Engineer: What is the target, and where does the binder sit on it?

Analyst: It is a bacterial GIY-YIG nuclease family protein, possibly just one domain of it. The site combines helical surface, a strand and nearby loops. Every structure and outcome here is a computed prediction, with no laboratory measurement behind it.

Engineer: The target sequence is: MSAYIYCLYSTGNGVPRYVGLTDEKVSYRFKQHITAALEKEPGAVYDWIRDAWRQGCDVAVFILQEGIMPNDYAMFEQYWIDQFADLLNVLDNRDGKSNSTIAKQVINAIQAQLKLGRRAVPRDTT

The starting design, a 92-residue minibinder, is: SLRERFRRAARRVVRILEEEIDFEEGNFLEGSVSREEFERVKAKVKRRLVREGKITPEEFEELLKFMKREAQGIPPVFAYEEDIVHIFIKKQ

Co-folded model of the target and the binder:
Amino acid sequence: MSAYIYCLYSTGNGVPRYVGLTDEKVSYRFKQHITAALEKEPGAVYDWIRDAWRQGCDVAVFILQEGIMPNDYAMFEQYWIDQFADLLNVLDNRDGKSNSTIAKQVINAIQAQLKLGRRAVPRDTT
Amino acid sequence: SLRERFRRAARRVVRILEEEIDFEEGNFLEGSVSREEFERVKAKVKRRLVREGKITPEEFEELLKFMKREAQGIPPVFAYEEDIVHIFIKKQ
């Protein structure tokens, strides 16, 4: 069985805050995260999801990689965790980590998707 | 008050979503629709609320934000996965 690596982000800024791995459908795993947050489960990821809602934002998922074989799960999961500066996966407070080139490309792609989906948001640019 | 008007409108949003989307029962009512269908459903919700005098057209996006911030329980939640939107609403 192959797996996916995905990230979760708030539509408020498009910055990934969590990286996950699943050998199931990403939709199924994503809905489990949302359900856990709705059921008030304790945990940093669920607290962050509820905070995003409190700010008037939504939570979204972006697929980072697919087709990962079981022997490579830990390596690729850690690889993607290492790319992003602000993940809840990393509780160590060693500040100064920056987004890698690949993480910046992912963030740019997410933010481009958000601009298309947010066309109705009132913003005074003129 | 604006807050009370928005609370009534939010309850109306939930009822319209229940009419327009096929939900499965679990711990919550859960539905999934394409992004395109979700936009069509949102447009229907907006039109019905405006026609019913619950909001002005300009208030719809602020209403959606209000619903997430002001929920007295489990709000309507929209979770985005590429071209799919997952929708969660409170049972009953």

Each mutant is made from the best design so far, the parent. Is H86M+F88V predicted to bind more tightly or more loosely than the starting design?

Analyst: Both positions lie on the binder's third strand, where His86 rests against target Phe30 and Lys31, and Phe88 against target Lys31, Ile34 and Leu38. The mutant is predicted to bind more loosely, so the parent stays. It has no reliable bound pose. The two rings probably cover this target helix better than their replacements, though neither mutation can be blamed separately.

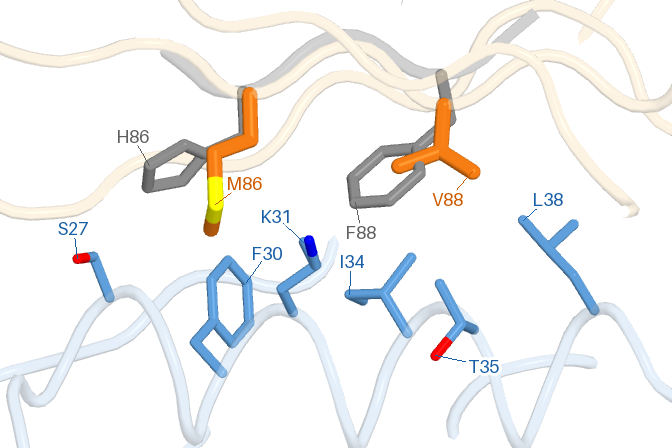
H86M+F88V beside target Ser27, Phe30, Lys31, Ile34, Thr35 and Leu38, with old side chains gray, new ones orange and target residues blue. Dashes in these pictures mark polar contacts in a single prediction; the description keeps to bonds found in a majority of the models.

Engineer: Is computed binding increased, decreased or unchanged by R69H+F78L?

Analyst: Arg69, on the binder's third helix, lies against target Arg54, while Phe78, on its second strand, only grazes target Asp58 and Val59. Predicted binding is decreased, and the pair is dropped. The mutant cannot be placed with confidence. Histidine may lack arginine's reach, or losing the phenyl ring may unsettle the strand.

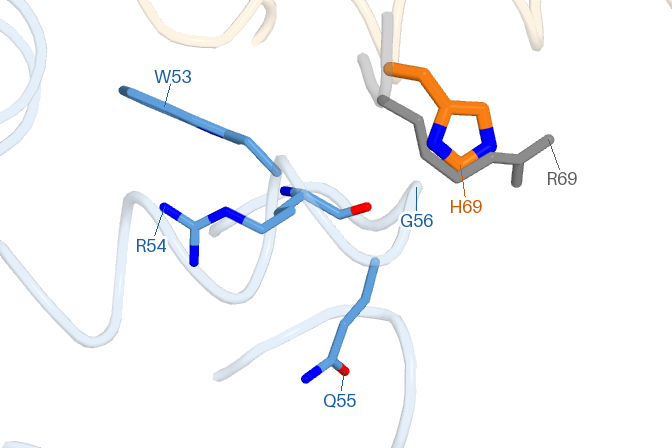
R69H with target Trp53, Arg54, Gln55 and Gly56.

Engineer: Is N27R+E61I expected to keep, gain or lose binding?

Analyst: Binder Asn27 hydrogen-bonds from a loop to target Glu39, and binder Glu61, on the third helix, has no lasting target contact. The mutant is expected to lose a great deal of binding and is set aside. Arginine might seem a natural partner for glutamate, yet no dependable pose emerges. It may be too long for this spot, although E61I could also be responsible.

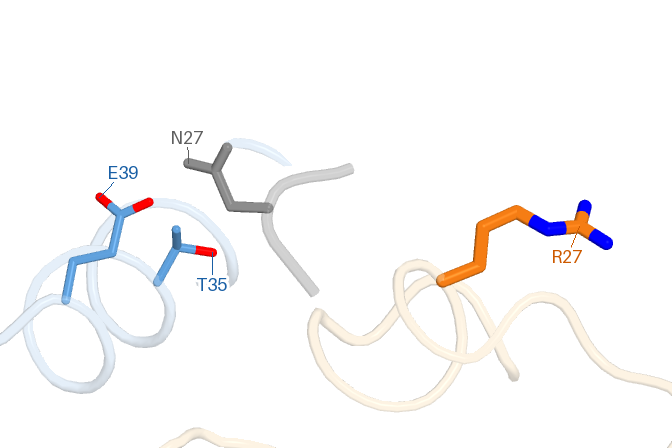
N27R laid onto the parent's pose, with target Thr35 and Glu39.

Engineer: What does E81D do to modelled affinity?

Analyst: Glu81, on the binder's second strand, hydrogen-bonds to target Ser27 and nestles against that residue, Phe30 and Val61. The mutation raises predicted affinity, making this the new parent. Asp81 has the same partners, so the contacts alone do not explain the gain. Perhaps the shorter acid holds the hydrogen bond with less flexibility to give up.

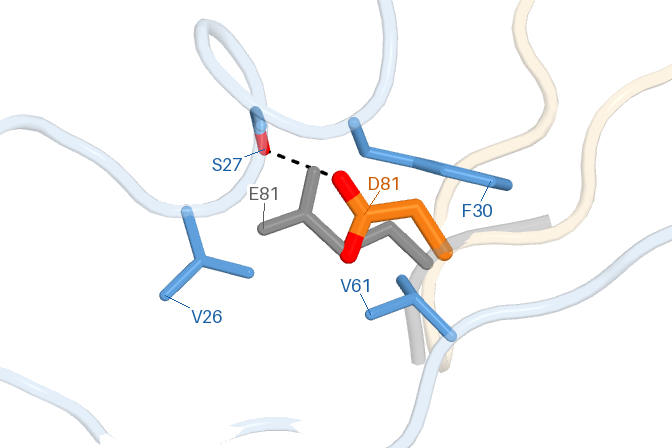
E81D with target Val26, Ser27, Phe30 and Val61.

Engineer: Does L2K show enhanced predicted affinity over that parent?

Analyst: Leu2 is on the binder's first helix and makes no consistent contact with the target. No, computed affinity is comparable, and the parent keeps leucine. Lysine does not engage the target either, which probably explains why the added charge matters so little.

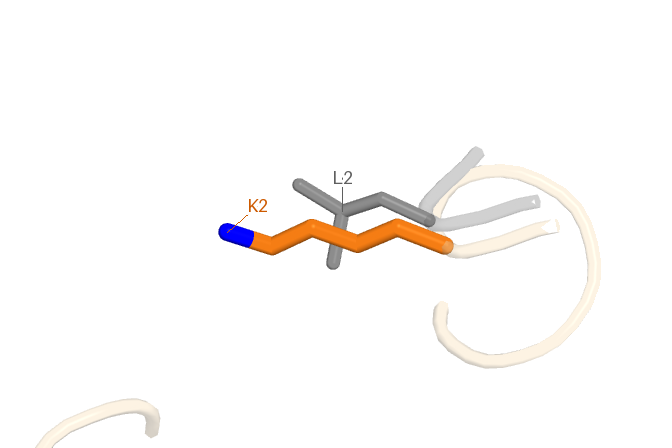
L2K, with no target residue near enough to draw.

Engineer: Does Y80G help, hurt or make no difference?

Analyst: Binder Tyr80 lays its side chain on target Asp58 and Ala60, while its backbone hydrogen-bonds to those of target Val59 and Val61, pairing the binder's second strand with the target's strand. The mutation hurts badly in the prediction and is discarded. No trustworthy pose remains. Glycine can still form backbone hydrogen bonds, but it removes the ring and probably makes the strand too flexible to pair well.

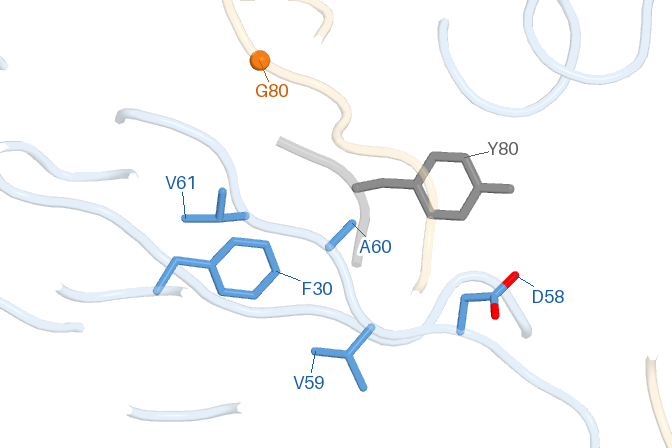
Y80G laid onto the parent's pose, with target Phe30, Asp58, Val59, Ala60 and Val61.

Engineer: Is predicted binding tighter or looser with Q72F+F78Y?

Analyst: Binder Gln72, in a loop, just brushes target Lys40, and binder Phe78 skims target Asp58 and Val59. Modelled binding is far looser, so neither mutation is kept. The bound arrangement is uncertain, and such faint original contacts do not explain the loss. Both mutants that replace Phe78 fare worse, hinting at a structural role, but each carries another mutation.

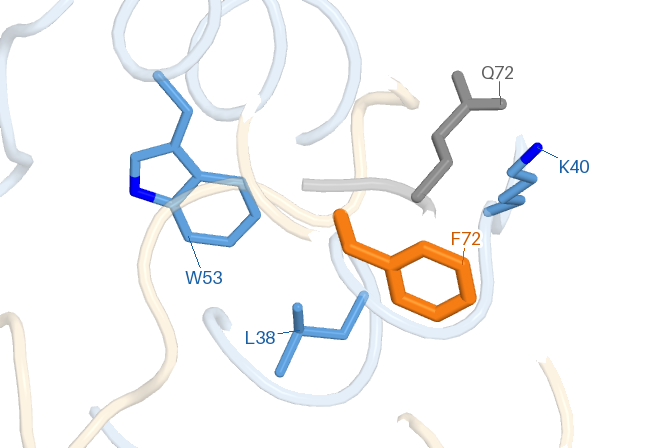
Q72F with target Leu38, Lys40 and Trp53.

Engineer: Classify computed binding after F88Y: increased, decreased or unchanged.

Analyst: Binder Phe88 covers Lys31, Ile34 and Leu38 on the target helix. Predicted binding is increased, and F88Y joins E81D in the parent. Tyr88 retains target Ile34 and Leu38 and trades Lys31 for Thr35. The ring likely preserves the hydrophobic packing, while its hydroxyl suits the more polar surface by the threonine.

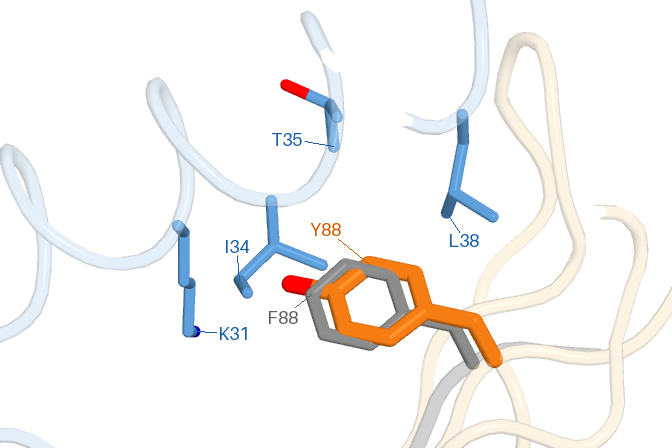
F88Y with target Lys31, Ile34, Thr35 and Leu38.

Engineer: Is N27D expected to keep, gain or lose binding?

Analyst: The amide of binder Asn27 hydrogen-bonds to target Glu39. The mutant is expected to lose binding, so asparagine stays. Asp27 puts a negative charge close to that glutamate. Since size hardly changes, the likely cause is exchanging a hydrogen-bond donor for a group that repels its partner.

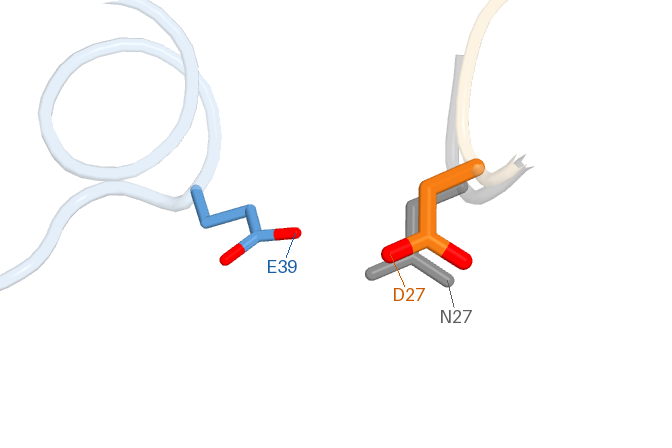
N27D with target Glu39.

Engineer: How does E39D+K68R affect predicted affinity?

Analyst: The binder's own Glu39, on its second helix, has no stable target contact. Lys68, on its third helix, lies along target Trp53, Gly56 and Asp58, forming a salt bridge with the last. The pair lowers computed affinity and is not adopted. Binder Asp39 stays out of contact. Arg68 keeps the salt bridge, touches target Cys57 and hydrogen-bonds to the Gly56 backbone, but leaves Trp53. That lost packing may outweigh the new bond, though E39D could contribute.

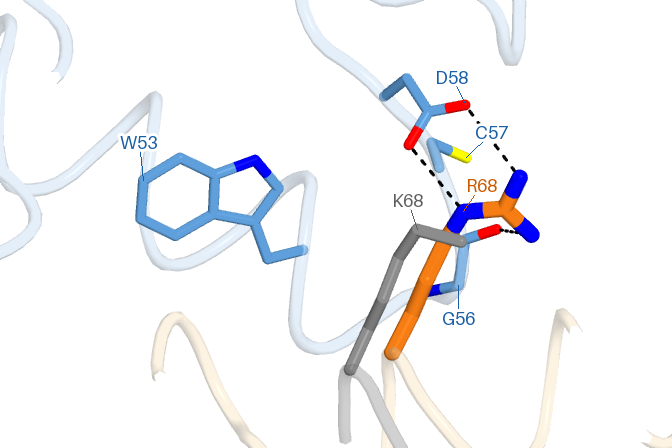
K68R with target Trp53, Gly56, Cys57 and Asp58.

Engineer: Does A79F enhance modelled affinity?

Analyst: Ala79, on the binder's second strand, sets its methyl group against target Phe30 and Ile34. No, predicted affinity is greatly diminished, and the parent stands. The mutant finds no convincing pose. Although the neighbours are hydrophobic, there is probably too little room between strand and target for a ring.

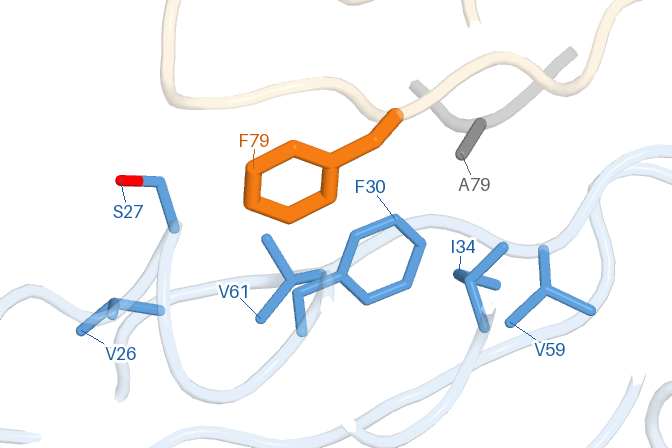
A79F with target Val26, Ser27, Phe30, Ile34, Val59 and Val61.

Engineer: Rate K46L+T56V: helps, hurts or neutral?

Analyst: Binder Lys46 is on the second helix and binder Thr56 in a loop, neither in regular contact with the target. The pair is predicted to help, and both mutations enter the parent. Leu46 and Val56 also stay off the target, so contacts offer no explanation. More hydrophobic side chains might stabilize the binder's own fold.

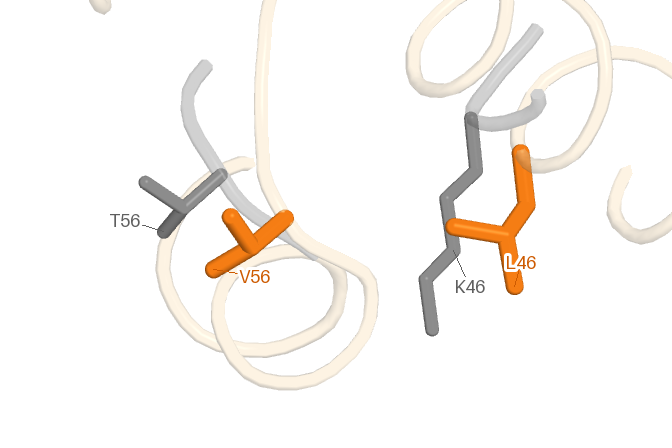
K46L+T56V, with no target residue near enough to draw.

Engineer: Is N27Y+K42Y expected to bind more tightly or more loosely than this parent?

Analyst: Binder Asn27 has its hydrogen bond to target Glu39, whereas Lys42, on the binder's second helix, has no persistent target partner. The mutant is predicted to bind much more loosely, so the pair is dropped. Its placement on the target is unresolved. Tyrosine may be too bulky to replace the small amide, though an effect of K42Y cannot be excluded.

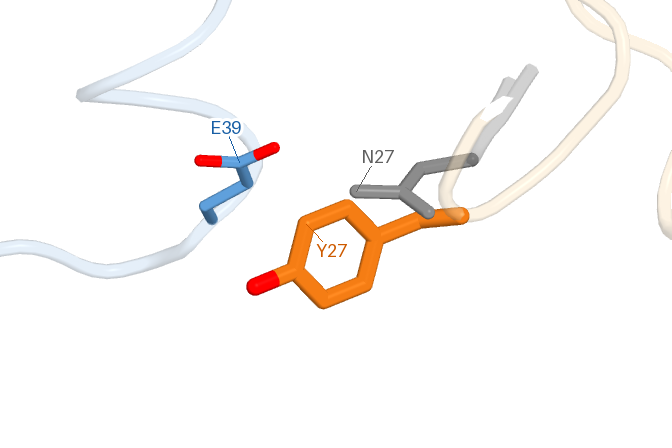
N27Y laid onto the parent's pose, with target Glu39.

Engineer: Does N27D+V56T leave predicted binding increased, decreased or unchanged?

Analyst: This replaces binder Asn27, the partner of target Glu39, and returns binder Val56, which is off the interface, to threonine. Computed binding is sharply decreased, and the parent is retained. Asp27 again brings like charges together, and Thr56 makes no lasting contact, while binder Glu30 now leans on target Lys31. The loss exceeds that from N27D alone, suggesting Val56 is useful, although the parents differ.

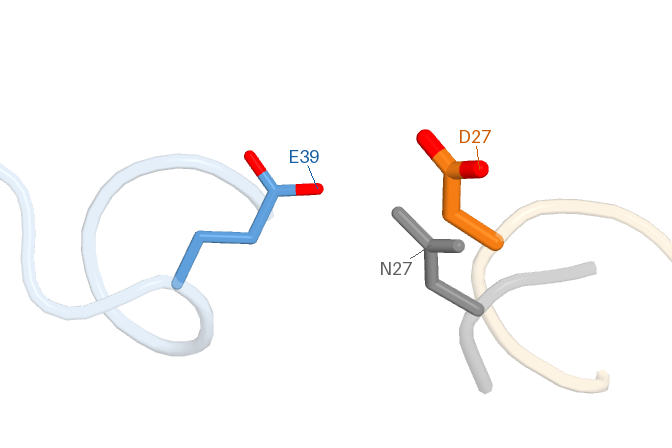
N27D with target Glu39.

Engineer: Is A79V predicted to keep, gain or lose binding?

Analyst: Binder Ala79 is tucked against target Phe30 and Ile34. A large loss is expected, so alanine remains. No credible pose appears with valine. Together with the phenylalanine result, this suggests a space so tight that even a small branched side chain pushes the strand away.

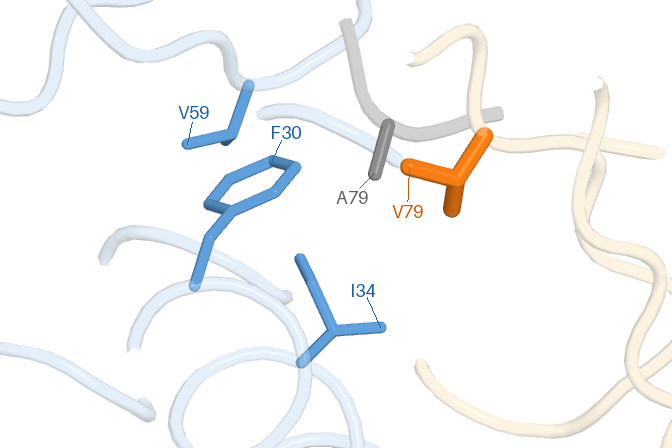
A79V with target Phe30, Ile34 and Val59.

Engineer: What does Y88M do to computed affinity?

Analyst: Binder Tyr88 sits on target Ile34, Thr35 and Leu38. The mutation lowers modelled affinity steeply and is rejected. Met88 reaches target Lys31, Ile34 and Leu38, as phenylalanine does, but binder Asp81 loses its hydrogen bond to target Ser27. A rigid ring may seat this part of the binder in a way that a flexible chain cannot.

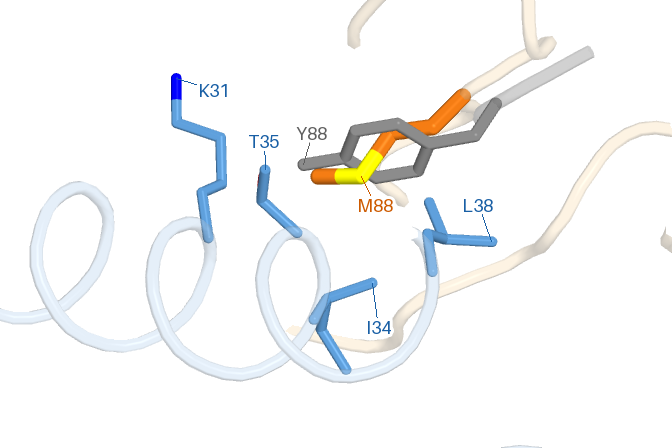
Y88M with target Lys31, Ile34, Thr35 and Leu38.

Engineer: Does G31A+E82G show enhanced modelled affinity over the parent?

Analyst: Binder Gly31, on the first strand, has no regular target contact, and binder Glu82, in a loop, lightly touches target Val61 and Ile63. Yes, predicted affinity is greatly enhanced, and this becomes the parent. Ala31 remains off the target and Gly82 only grazes target Val61. The new packing is elsewhere: binder Phe28 meets target Thr35, and binder Pro75 meets target Trp53. Alanine may firm up its strand, or glycine may ease the turn, but their contributions cannot be separated.

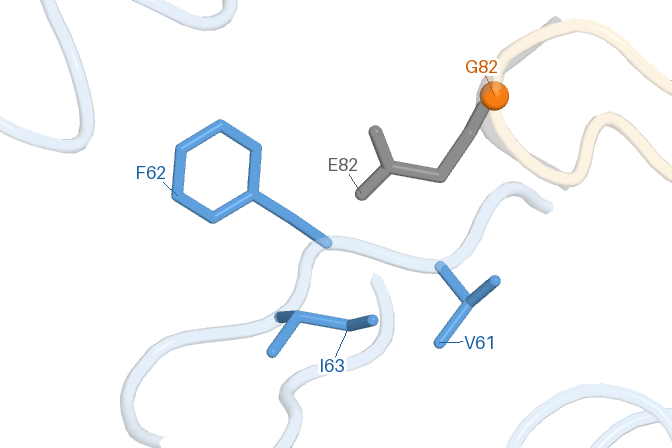
E82G with target Val61, Phe62 and Ile63.

Engineer: Is P75K helpful, harmful or neutral?

Analyst: Pro75, in a binder loop, rests on target Trp53. The mutation is predicted to be harmful, so proline stays. Lys75 has no sustained target contact, and binder Phe28 slips off target Thr35. Proline's ring probably both fits against the tryptophan and holds the loop in shape.

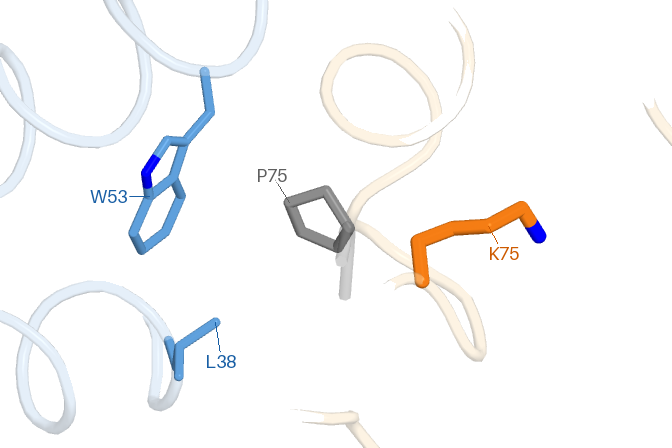
P75K with target Leu38 and Trp53.

Engineer: Is R7K+P75K predicted to bind more tightly or more loosely?

Analyst: Arg7, on the binder's first helix, does not engage the target, while binder Pro75 contacts target Trp53. Computed binding is looser, and the parent is unchanged. Neither lysine settles on the target. Binder Val77 picks up target Leu38, but binder Phe28 again loses Thr35. The resemblance to P75K alone suggests that removing proline is the main cause.

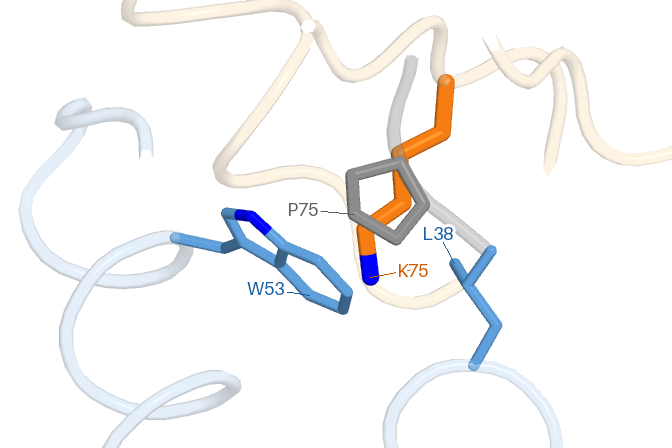
P75K with target Leu38 and Trp53.

Engineer: Which design is best overall?

Analyst: The one carrying G31A+K46L+T56V+E81D+E82G+F88Y. It is predicted to bind far better than the start, with a confidently modelled interface. Its sequence is: SLRERFRRAARRVVRILEEEIDFEEGNFLEASVSREEFERVKAKVLRRLVREGKIVPEEFEELLKFMKREAQGIPPVFAYDGDIVHIYIKKQ

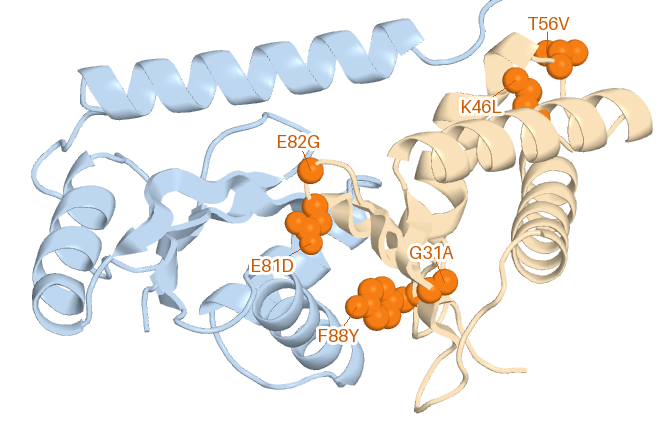
The whole final complex, with the target pale blue, the binder pale orange and side chains that differ from the start as orange spheres.

Engineer: What does this target want from a binder?

Analyst: The predictions favor a binder strand paired with the backbone of target Val59 and Val61. Along it they favor tiny Ala79 against target Phe30 and Ile34, the ring of Tyr80 over target Thr11, Asp58 and Ala60, and the short acid Asp81 bonded to target Ser27.

Rings cover the target helix: binder Tyr88 on Ile34, Thr35 and Leu38, binder His86 on Phe30 and Lys31, and binder Phe28 on Thr35, Leu38 and Glu39. Target Glu39 is best served by the neutral amide of binder Asn27. Binder Pro75, Val77 and Lys68 gather around target Trp53, and salt bridges join binder Lys68 to target Asp58 and binder Glu30 to target Lys31. The pairs K46L+T56V and G31A+E82G are also favored, despite little or no direct contact.

On the binder, the predictions argue against extra bulk at 79, glycine at 80, methionine at 88, lysine at 75 and a negative charge at 27. Large residues at 27, arginine at 68 and replacements for Phe78 also look risky, though that evidence comes only from paired mutations.